Engineer: The surface our nanobody covers on endodeoxyribonuclease RusA is mostly the face of one helix, with a strand and a loop alongside.

The target is: MSTYTAVVLGDPVAQGRPRFSRQGGFVKAYDPAKSRDYKSYVRMIAAQHAPVTPVEGAIEFSLRIYRAIPKGMPKYKREAAKEGRLRPVTKPDVSNVLKGVEDALKGVWYKDDSQIVGYGVLGKWYDERPRIEIMMRELE

The starting binder is: QLQLVESGGGLVQAGGSLRLSCTASGSTVVMGWFRQGPGKEREFVAVIVGDSGTTYYVDSVKGRFTISRDNAKNTLYLQMNSLKSEDTAVYYCAALRKYNGYYKYWGKGTRVTVSS

Structure prediction before any mutation:
């Protein structure tokens, strides 16, 4: 059983809605620039920790999202946020960040989304250092 | 296919500055710097991404290091100010050619030594 981890610093960016264009009767989907750029950043960080070849077996993902504690938050709420007792209930959604991370890791850590047989931890918290923490576990 | 050549490493006193360069043999969509100190794993330093030029830095270098890119020359820069002994490492340039590409490219590295 192998475990792969990555820590991606900075404010998380959710998977953007695909944009569509029509050229000569064809519809072409593309990612918004902000979502595309963040996924490329995630991919570069993850590639440092990638297996020699993308894994082909069953995998489990975990994603921890850490949002910056707002500066205007009262001290008692800031303390609660640091301790994990107050958690963000604003965008981005965990599911949308997860979708972007999965898209970023395909072909780098694993071959195909169908290999994801389960999720471990999926959540968002506040922290003083905004980031995401990604873990993939190979199941045997 | 894509070649990355770093330069600008050397010996410098603590508190000093160096500028690293990395020239790519073709276009890229993401470029970044990683470093490997003695007995340590390679760690992320800084990245500049896409047409937007958005940058990300590891916390230990924020405010001291600045990443930039000259697209006309296919050259990535890292301006390193207020250098500390813990910045001693081999610095590697890395790149992605395509937004959906899987293959990452690495340079051979350039050594930076910060003496006290």
């Amino acid at each position: 059983m192998s475990t792969y981890t990555a820590v991606v610093l900075g404010d998380p960016v959710a998977q953007g809605r695909p944009r569509f264009s029509r050229q000569g009767g064809f519809v072409k989907a593309y990612d918004p620039a902000k979502s595309r750029d963040y996924k490329s950043y995630v991919r570069m960080i993850a590639a440092q920790h990638a297996p020699v070849t993308p894994v082909e077996g069953a995998i489990e993902f975990s994603l921890r999202i850490y949002r910056a504690i707002p500066k205007g938050m009262p001290k008692y709420k800031r303390e609660a946020a640091k301790e994990g007792r107050l958690r963000p209930v604003t965008k981005p959604d965990v599911s949308n960040v997860l979708k972007g991370v999965e898209d970023a890791l395909k072909g780098v850590w694993y071959k195909d989304d169908s290999q994801i047989v389960g999720y471990g931890v999926l959540g968002k918290w506040y922290d003083e250092r905004p980031r995401i923490e990604i873990m993939m576990r190979e199941l045997e | 296919q894509l070649q990355l050549v770093e330069s600008g490493g050397g010996l410098v006193q603590a508190g000093g500055s160096l500028r690293l360069s990395c020239t790519a043999s073709g276009s890229t969509v993401v470029m970044g710097w990683f470093r490997q100190g003695p007995g340590k794993e390679r760690e992320f330093v800084a990245v500049i991404v896409g047409d937007s030029g958005t940058t990300y830095y590891v916390d230990s270098v924020k405010g001291r290091f600045t990443i930039s890119r000259d697209n006309a020359k296919n050259t990535l820069y890292l301006q390193m100010n207020s250098l500390k002994s813990e910045d001693t490492a081999v610095y590697y340039c890395a790149a992605l050619r395509k937004y959906n590409g899987y293959y990452k490219y690495w340079g051979k590295g350039t050594r930076v030594t910060v003496s006290s």

Analyst: Every structure and outcome here is computed, not measured, and reflects how a prediction rates the interface. Numbering is sequential along each chain, without an antibody scheme.

Engineer: What does the binder mutation G32N do?

Analyst: It ranks far worse. G32 only grazes target M44, and with asparagine the binder has no reliable placement. There may be little room for a side chain.

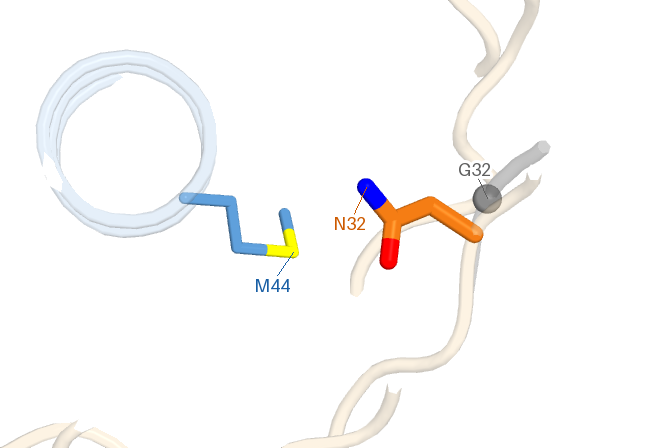
G32N beside target M44, with the old side chain gray, the new one orange and target residues blue. Each close-up shows one of several predicted models, with close polar atoms joined by dashes; some don't hold up in repeat predictions, and the text doesn't count them.

Engineer: And G32I with V49R?

Analyst: Far worse too. The parent sequence has G32 near target M44 and V49 against target D37, but this variant cannot be placed with confidence. Either mutation could be responsible.

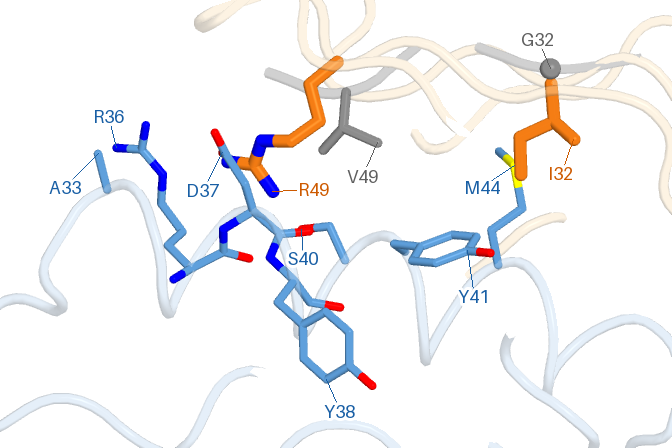
G32I and V49R laid onto the parent's pose, near target D37, Y41 and M44.

Engineer: How about V30L with Y102S?

Analyst: The rank is about the same. L30 keeps valine's contacts with target S40 and M44 and adds Y41, while S102 gives up tyrosine's contact with target G107. The effects could be small or could cancel.

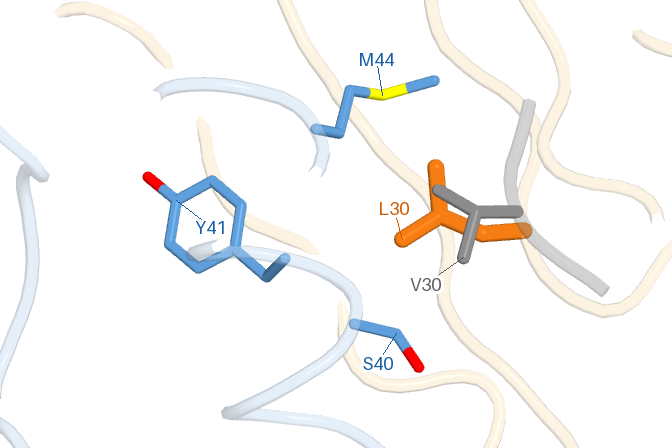
V30L with target S40, Y41 and M44.

Engineer: What happens with Y56L?

Analyst: That variant ranks much worse. Y56 rests against target Y41, and leucine leaves the binding position uncertain. Its branched side chain may fit poorly where a flat ring lies.

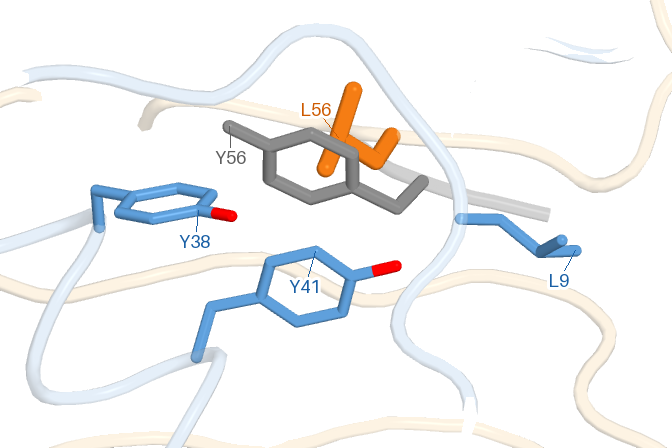
Y56L with target L9, Y38 and Y41.

Engineer: And K104L?

Analyst: It ranks better and becomes the parent sequence. Lysine hardly reaches target A47, whereas leucine sits against both M44 and A47, so this nonpolar patch probably prefers an uncharged partner. Elsewhere, binder F44 and V49 gain contacts with target L9 and Y41, respectively, and binder D51 forms a salt bridge with R36. Binder R42 loses its backbone hydrogen bond to Q48.

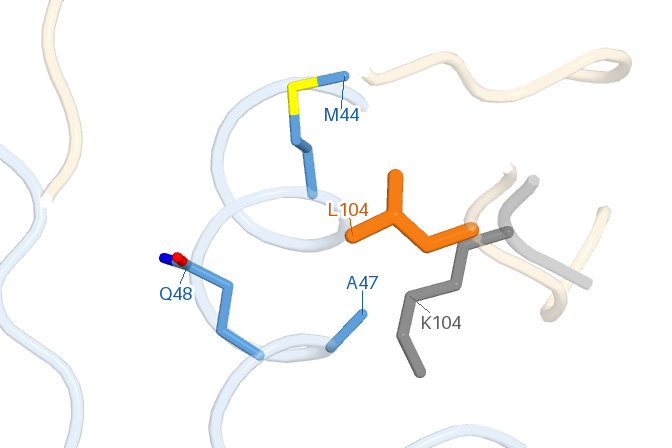
K104L with target M44, A47 and Q48.

Engineer: Where does Y102P land?

Analyst: About level with the parent sequence. Proline touches target V108 where tyrosine touches G107, suggesting that this loop accepts quite different partners.

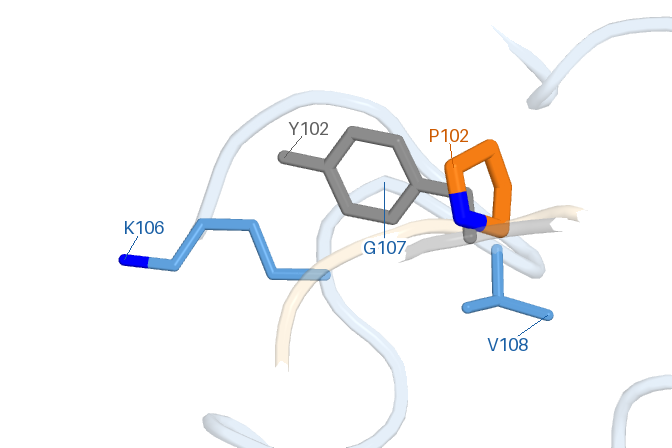
Y102P with target K106, G107 and V108.

Engineer: What about Y56S?

Analyst: It ranks worse. Serine still meets target Y41 but loses tyrosine's contact with G10, and binder V49 also parts from Y41. Both replacements at 56 thus point to a preference for the broad aromatic ring.

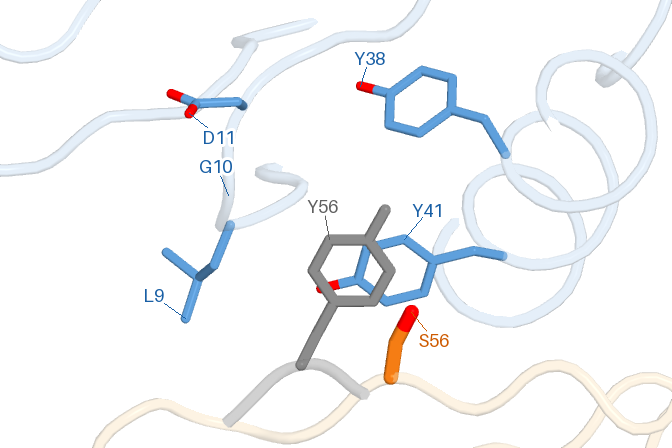
Y56S with target G10, Y38 and Y41.

Engineer: How does G32H fare?

Analyst: Far worse. Glycine's light contact with target M44 gives way to a complex with no dependable arrangement. Every variant with a side chain here behaves this way, which is consistent with crowding.

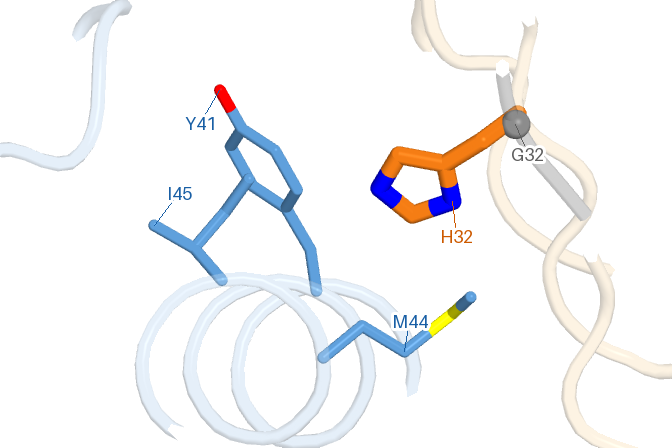
G32H with target Y41, M44 and I45.

Engineer: And L96F together with L104I?

Analyst: The ranking hardly moves. F96 retains leucine's contacts with target R43 and M44 and reaches A47, while I104 keeps A47 but loses M44. Both positions stay hydrophobic, and may cover the patch about equally well between them.

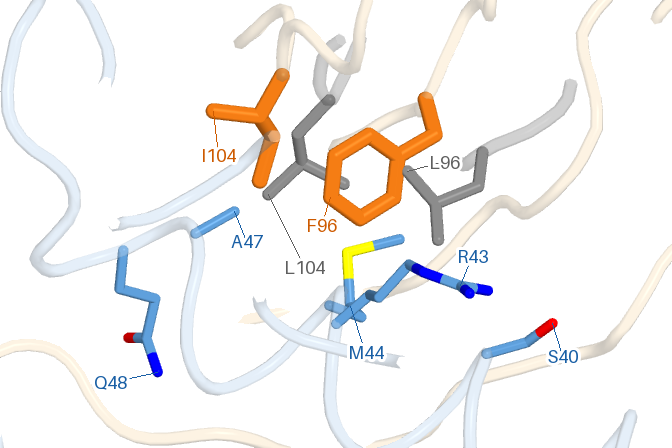
L96F and L104I with target R43, M44 and A47.

Engineer: What does V30I do?

Analyst: It ranks far better and joins K104L in the parent sequence. Isoleucine touches target S40 and M44 just as valine does, and its extra carbon may fill the space more snugly. Binder T54 gains packing and a hydrogen bond with target D37, binder V49 shifts from Y41 to S40, and the D51 salt bridge disappears. Those T54 contacts also arise in the previous variant, so they cannot alone explain the gain.

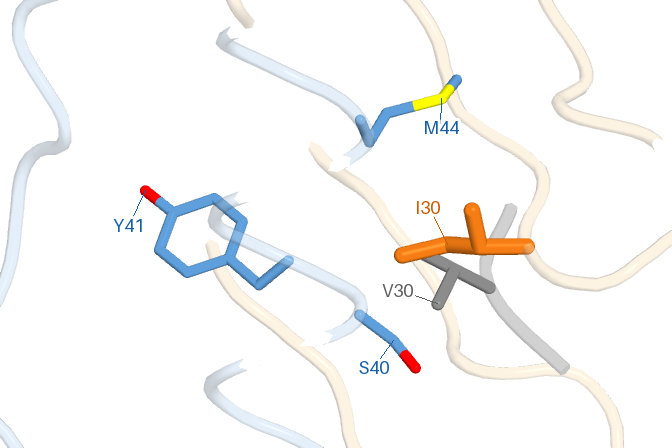
V30I with target S40, Y41 and M44.

Engineer: How about V49F?

Analyst: This one ranks far worse. Valine lies against target D37 and S40, phenylalanine against D37 and Y41. Binder T54 loses D37, and binder D51, though it regains target R36, comes close to the like charge of D37. The bulky ring seems to disturb its neighbors.

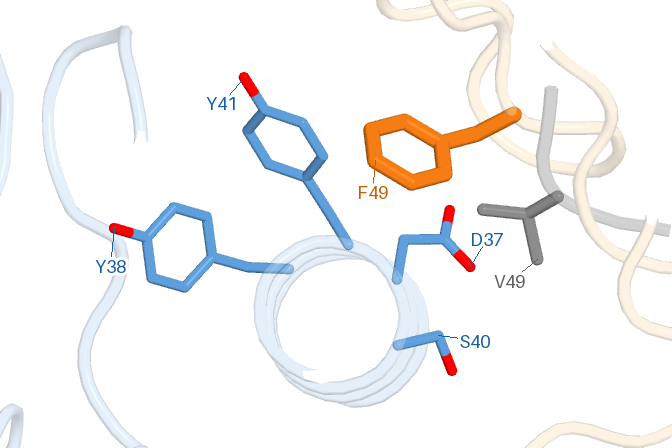
V49F with target D37, S40 and Y41.

Engineer: And S52H?

Analyst: The rank is essentially unchanged. Serine's hydrogen bond to target D37 goes, and histidine finds no lasting partner. That bond may be dispensable, or offset by new contacts between binder Y102 and target G107.

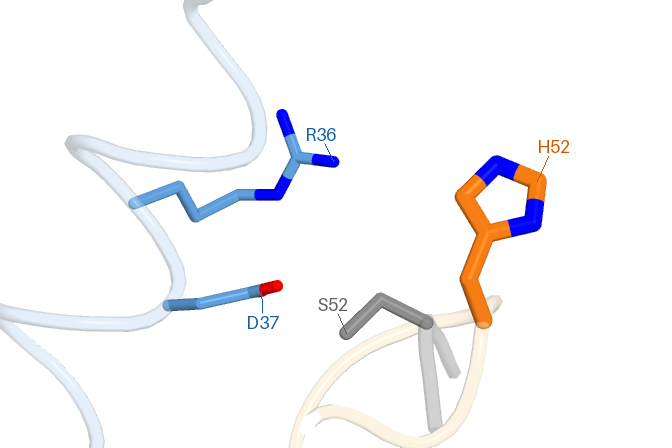
S52H with target R36 and D37.

Engineer: What comes of M31L?

Analyst: It roughly ties with the parent sequence. Methionine and leucine both merely brush target M44, so the interface changes little.

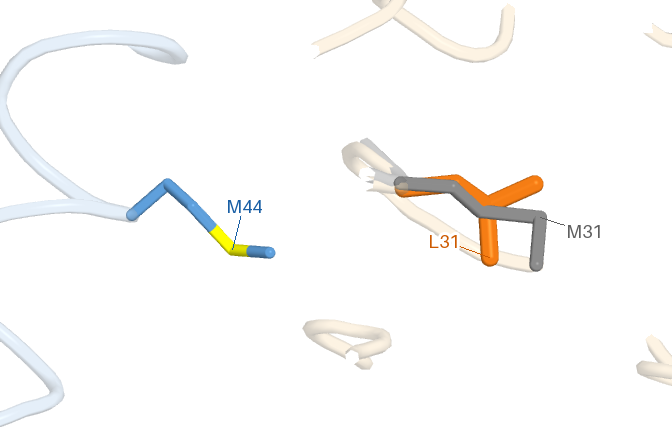
M31L beside target M44.

Engineer: What about V49Y with G101T?

Analyst: The pair ranks much worse. Like phenylalanine, Y49 keeps target D37 and trades S40 for Y41, and binder T54 again loses D37. T101 skims target R43, where glycine has no stable contact. The resemblance to V49F implicates the ring, though G101T may contribute.

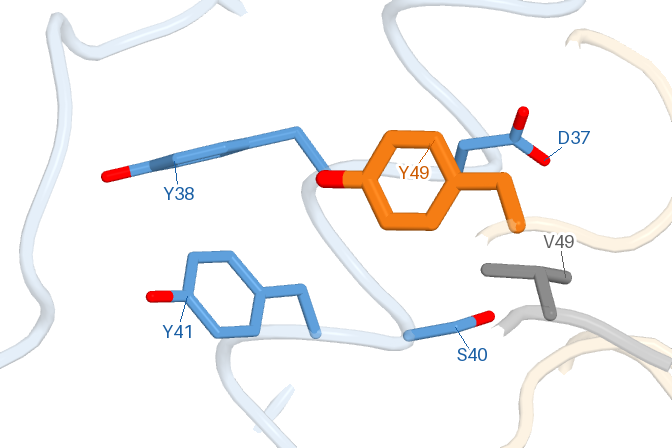
V49Y with target D37, S40 and Y41.

Engineer: How does L96D compare?

Analyst: Far worse. Leucine lies against target R43 and M44, while aspartate scarcely reaches R43 and makes no salt bridge. Methionine and the stem of arginine offer nonpolar surface, which probably suits leucine better than a short, charged group.

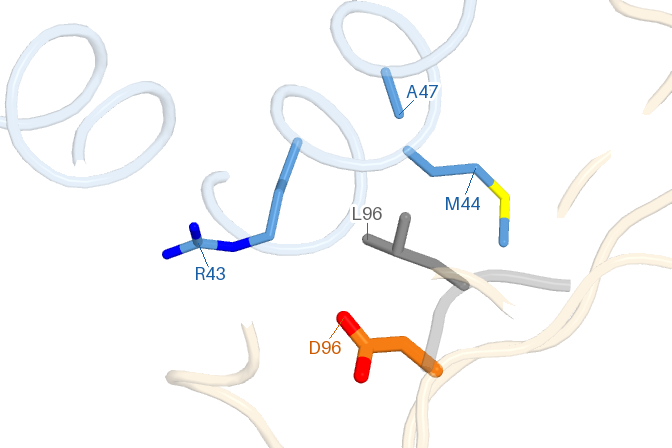
L96D with target R43, M44 and A47.

Engineer: And V29I with G50T?

Analyst: Together they rank better, and both enter the parent sequence. V29 only grazes target S40, and G50, I29 and T50 have no consistent target contact. Elsewhere, binder V47 gains target M44 and binder Y102 gains G107, while V49 loses S40. The effect may be indirect, but the contacts do not settle why, or which mutation matters.

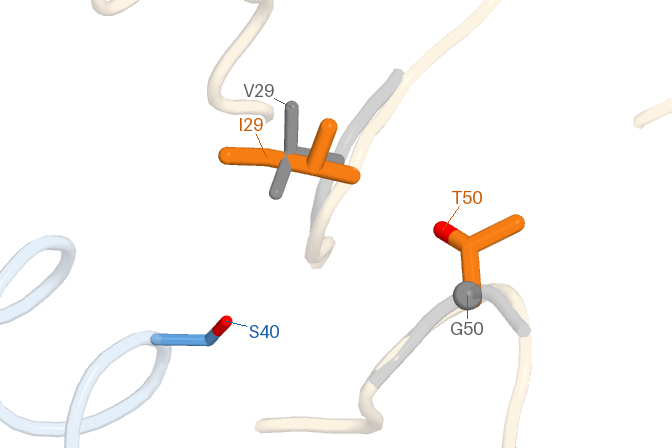
V29I and G50T with target S40.

Engineer: What does G101D do?

Analyst: It ranks far worse. Neither glycine nor aspartate holds a contact with the target, so there is no direct explanation. Binder T54 and Y56 lose packing against target D37 and Y38, respectively. Perhaps the binder's loop needs glycine's flexibility.

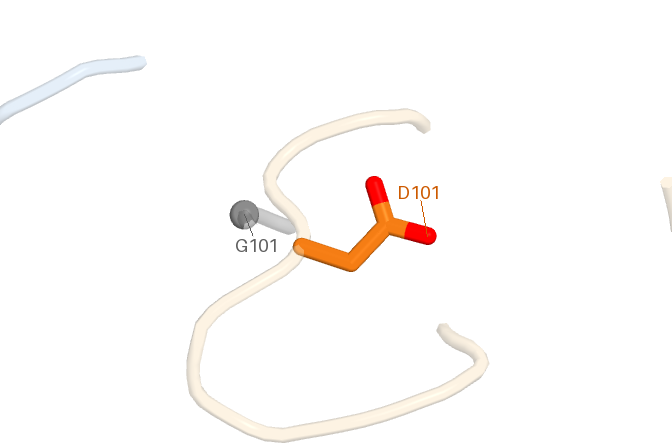
G101D, with the old binder laid onto the new pose.

Engineer: And V49F on the current parent sequence?

Analyst: Again it ranks far worse. The ring adds target Y41 to valine's D37 contact, but binder T54 loses D37 and binder Y56 loses Y38. Touching more of the target at one position can apparently cost more elsewhere.

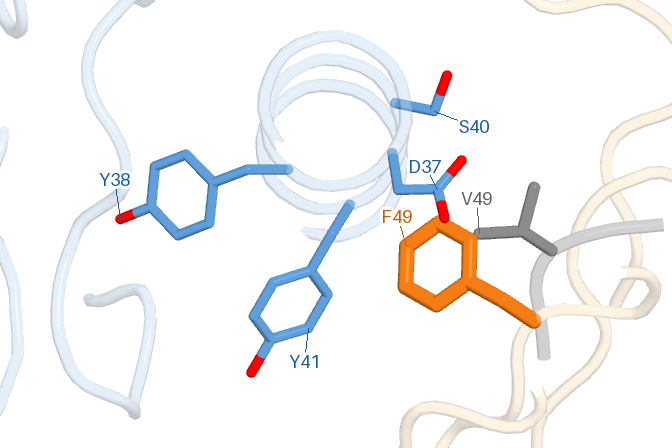
V49F with target D37, Y38 and Y41.

Engineer: Which design ranks best overall?

Analyst: The one carrying V29I, V30I, G50T and K104L. It ranks far better than the start, and its interface is predicted with confidence.

Its sequence is: QLQLVESGGGLVQAGGSLRLSCTASGSTIIMGWFRQGPGKEREFVAVIVTDSGTTYYVDSVKGRFTISRDNAKNTLYLQMNSLKSEDTAVYYCAALRKYNGYYLYWGKGTRVTVSS

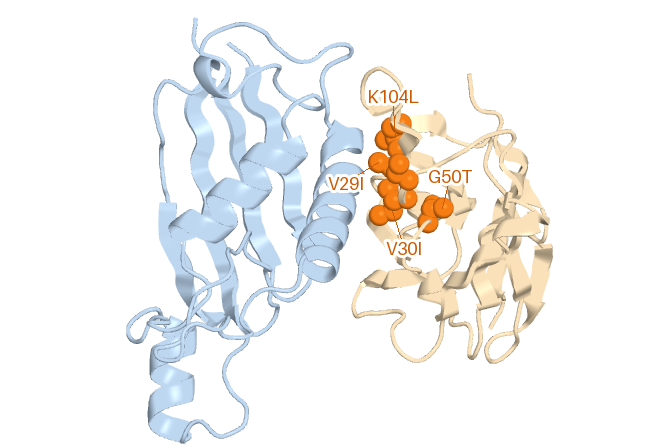
The whole final complex, with the target pale blue, the binder pale orange and side chains that differ from the start as orange spheres.

Engineer: So what does this target want from a binder?

Analyst: The predictions favor close hydrophobic cover of the helix. Binder I30, F34, V47, L96 and L104 surround target M44, with L104 extending to A47 and Q48, and the binder's aromatic F44 and Y56 meet target Y41. At target D37, they favor a compact valine at binder position 49 alongside a hydrogen-bonding T54. Binder positions 31, 52 and 102 appear tolerant of the substitutions tried.

They also favor keeping glycine at binder positions 32 and 101, and avoiding an aromatic ring at 49, loss of the ring at 56, and charged residues such as aspartate at 96 or lysine at 104.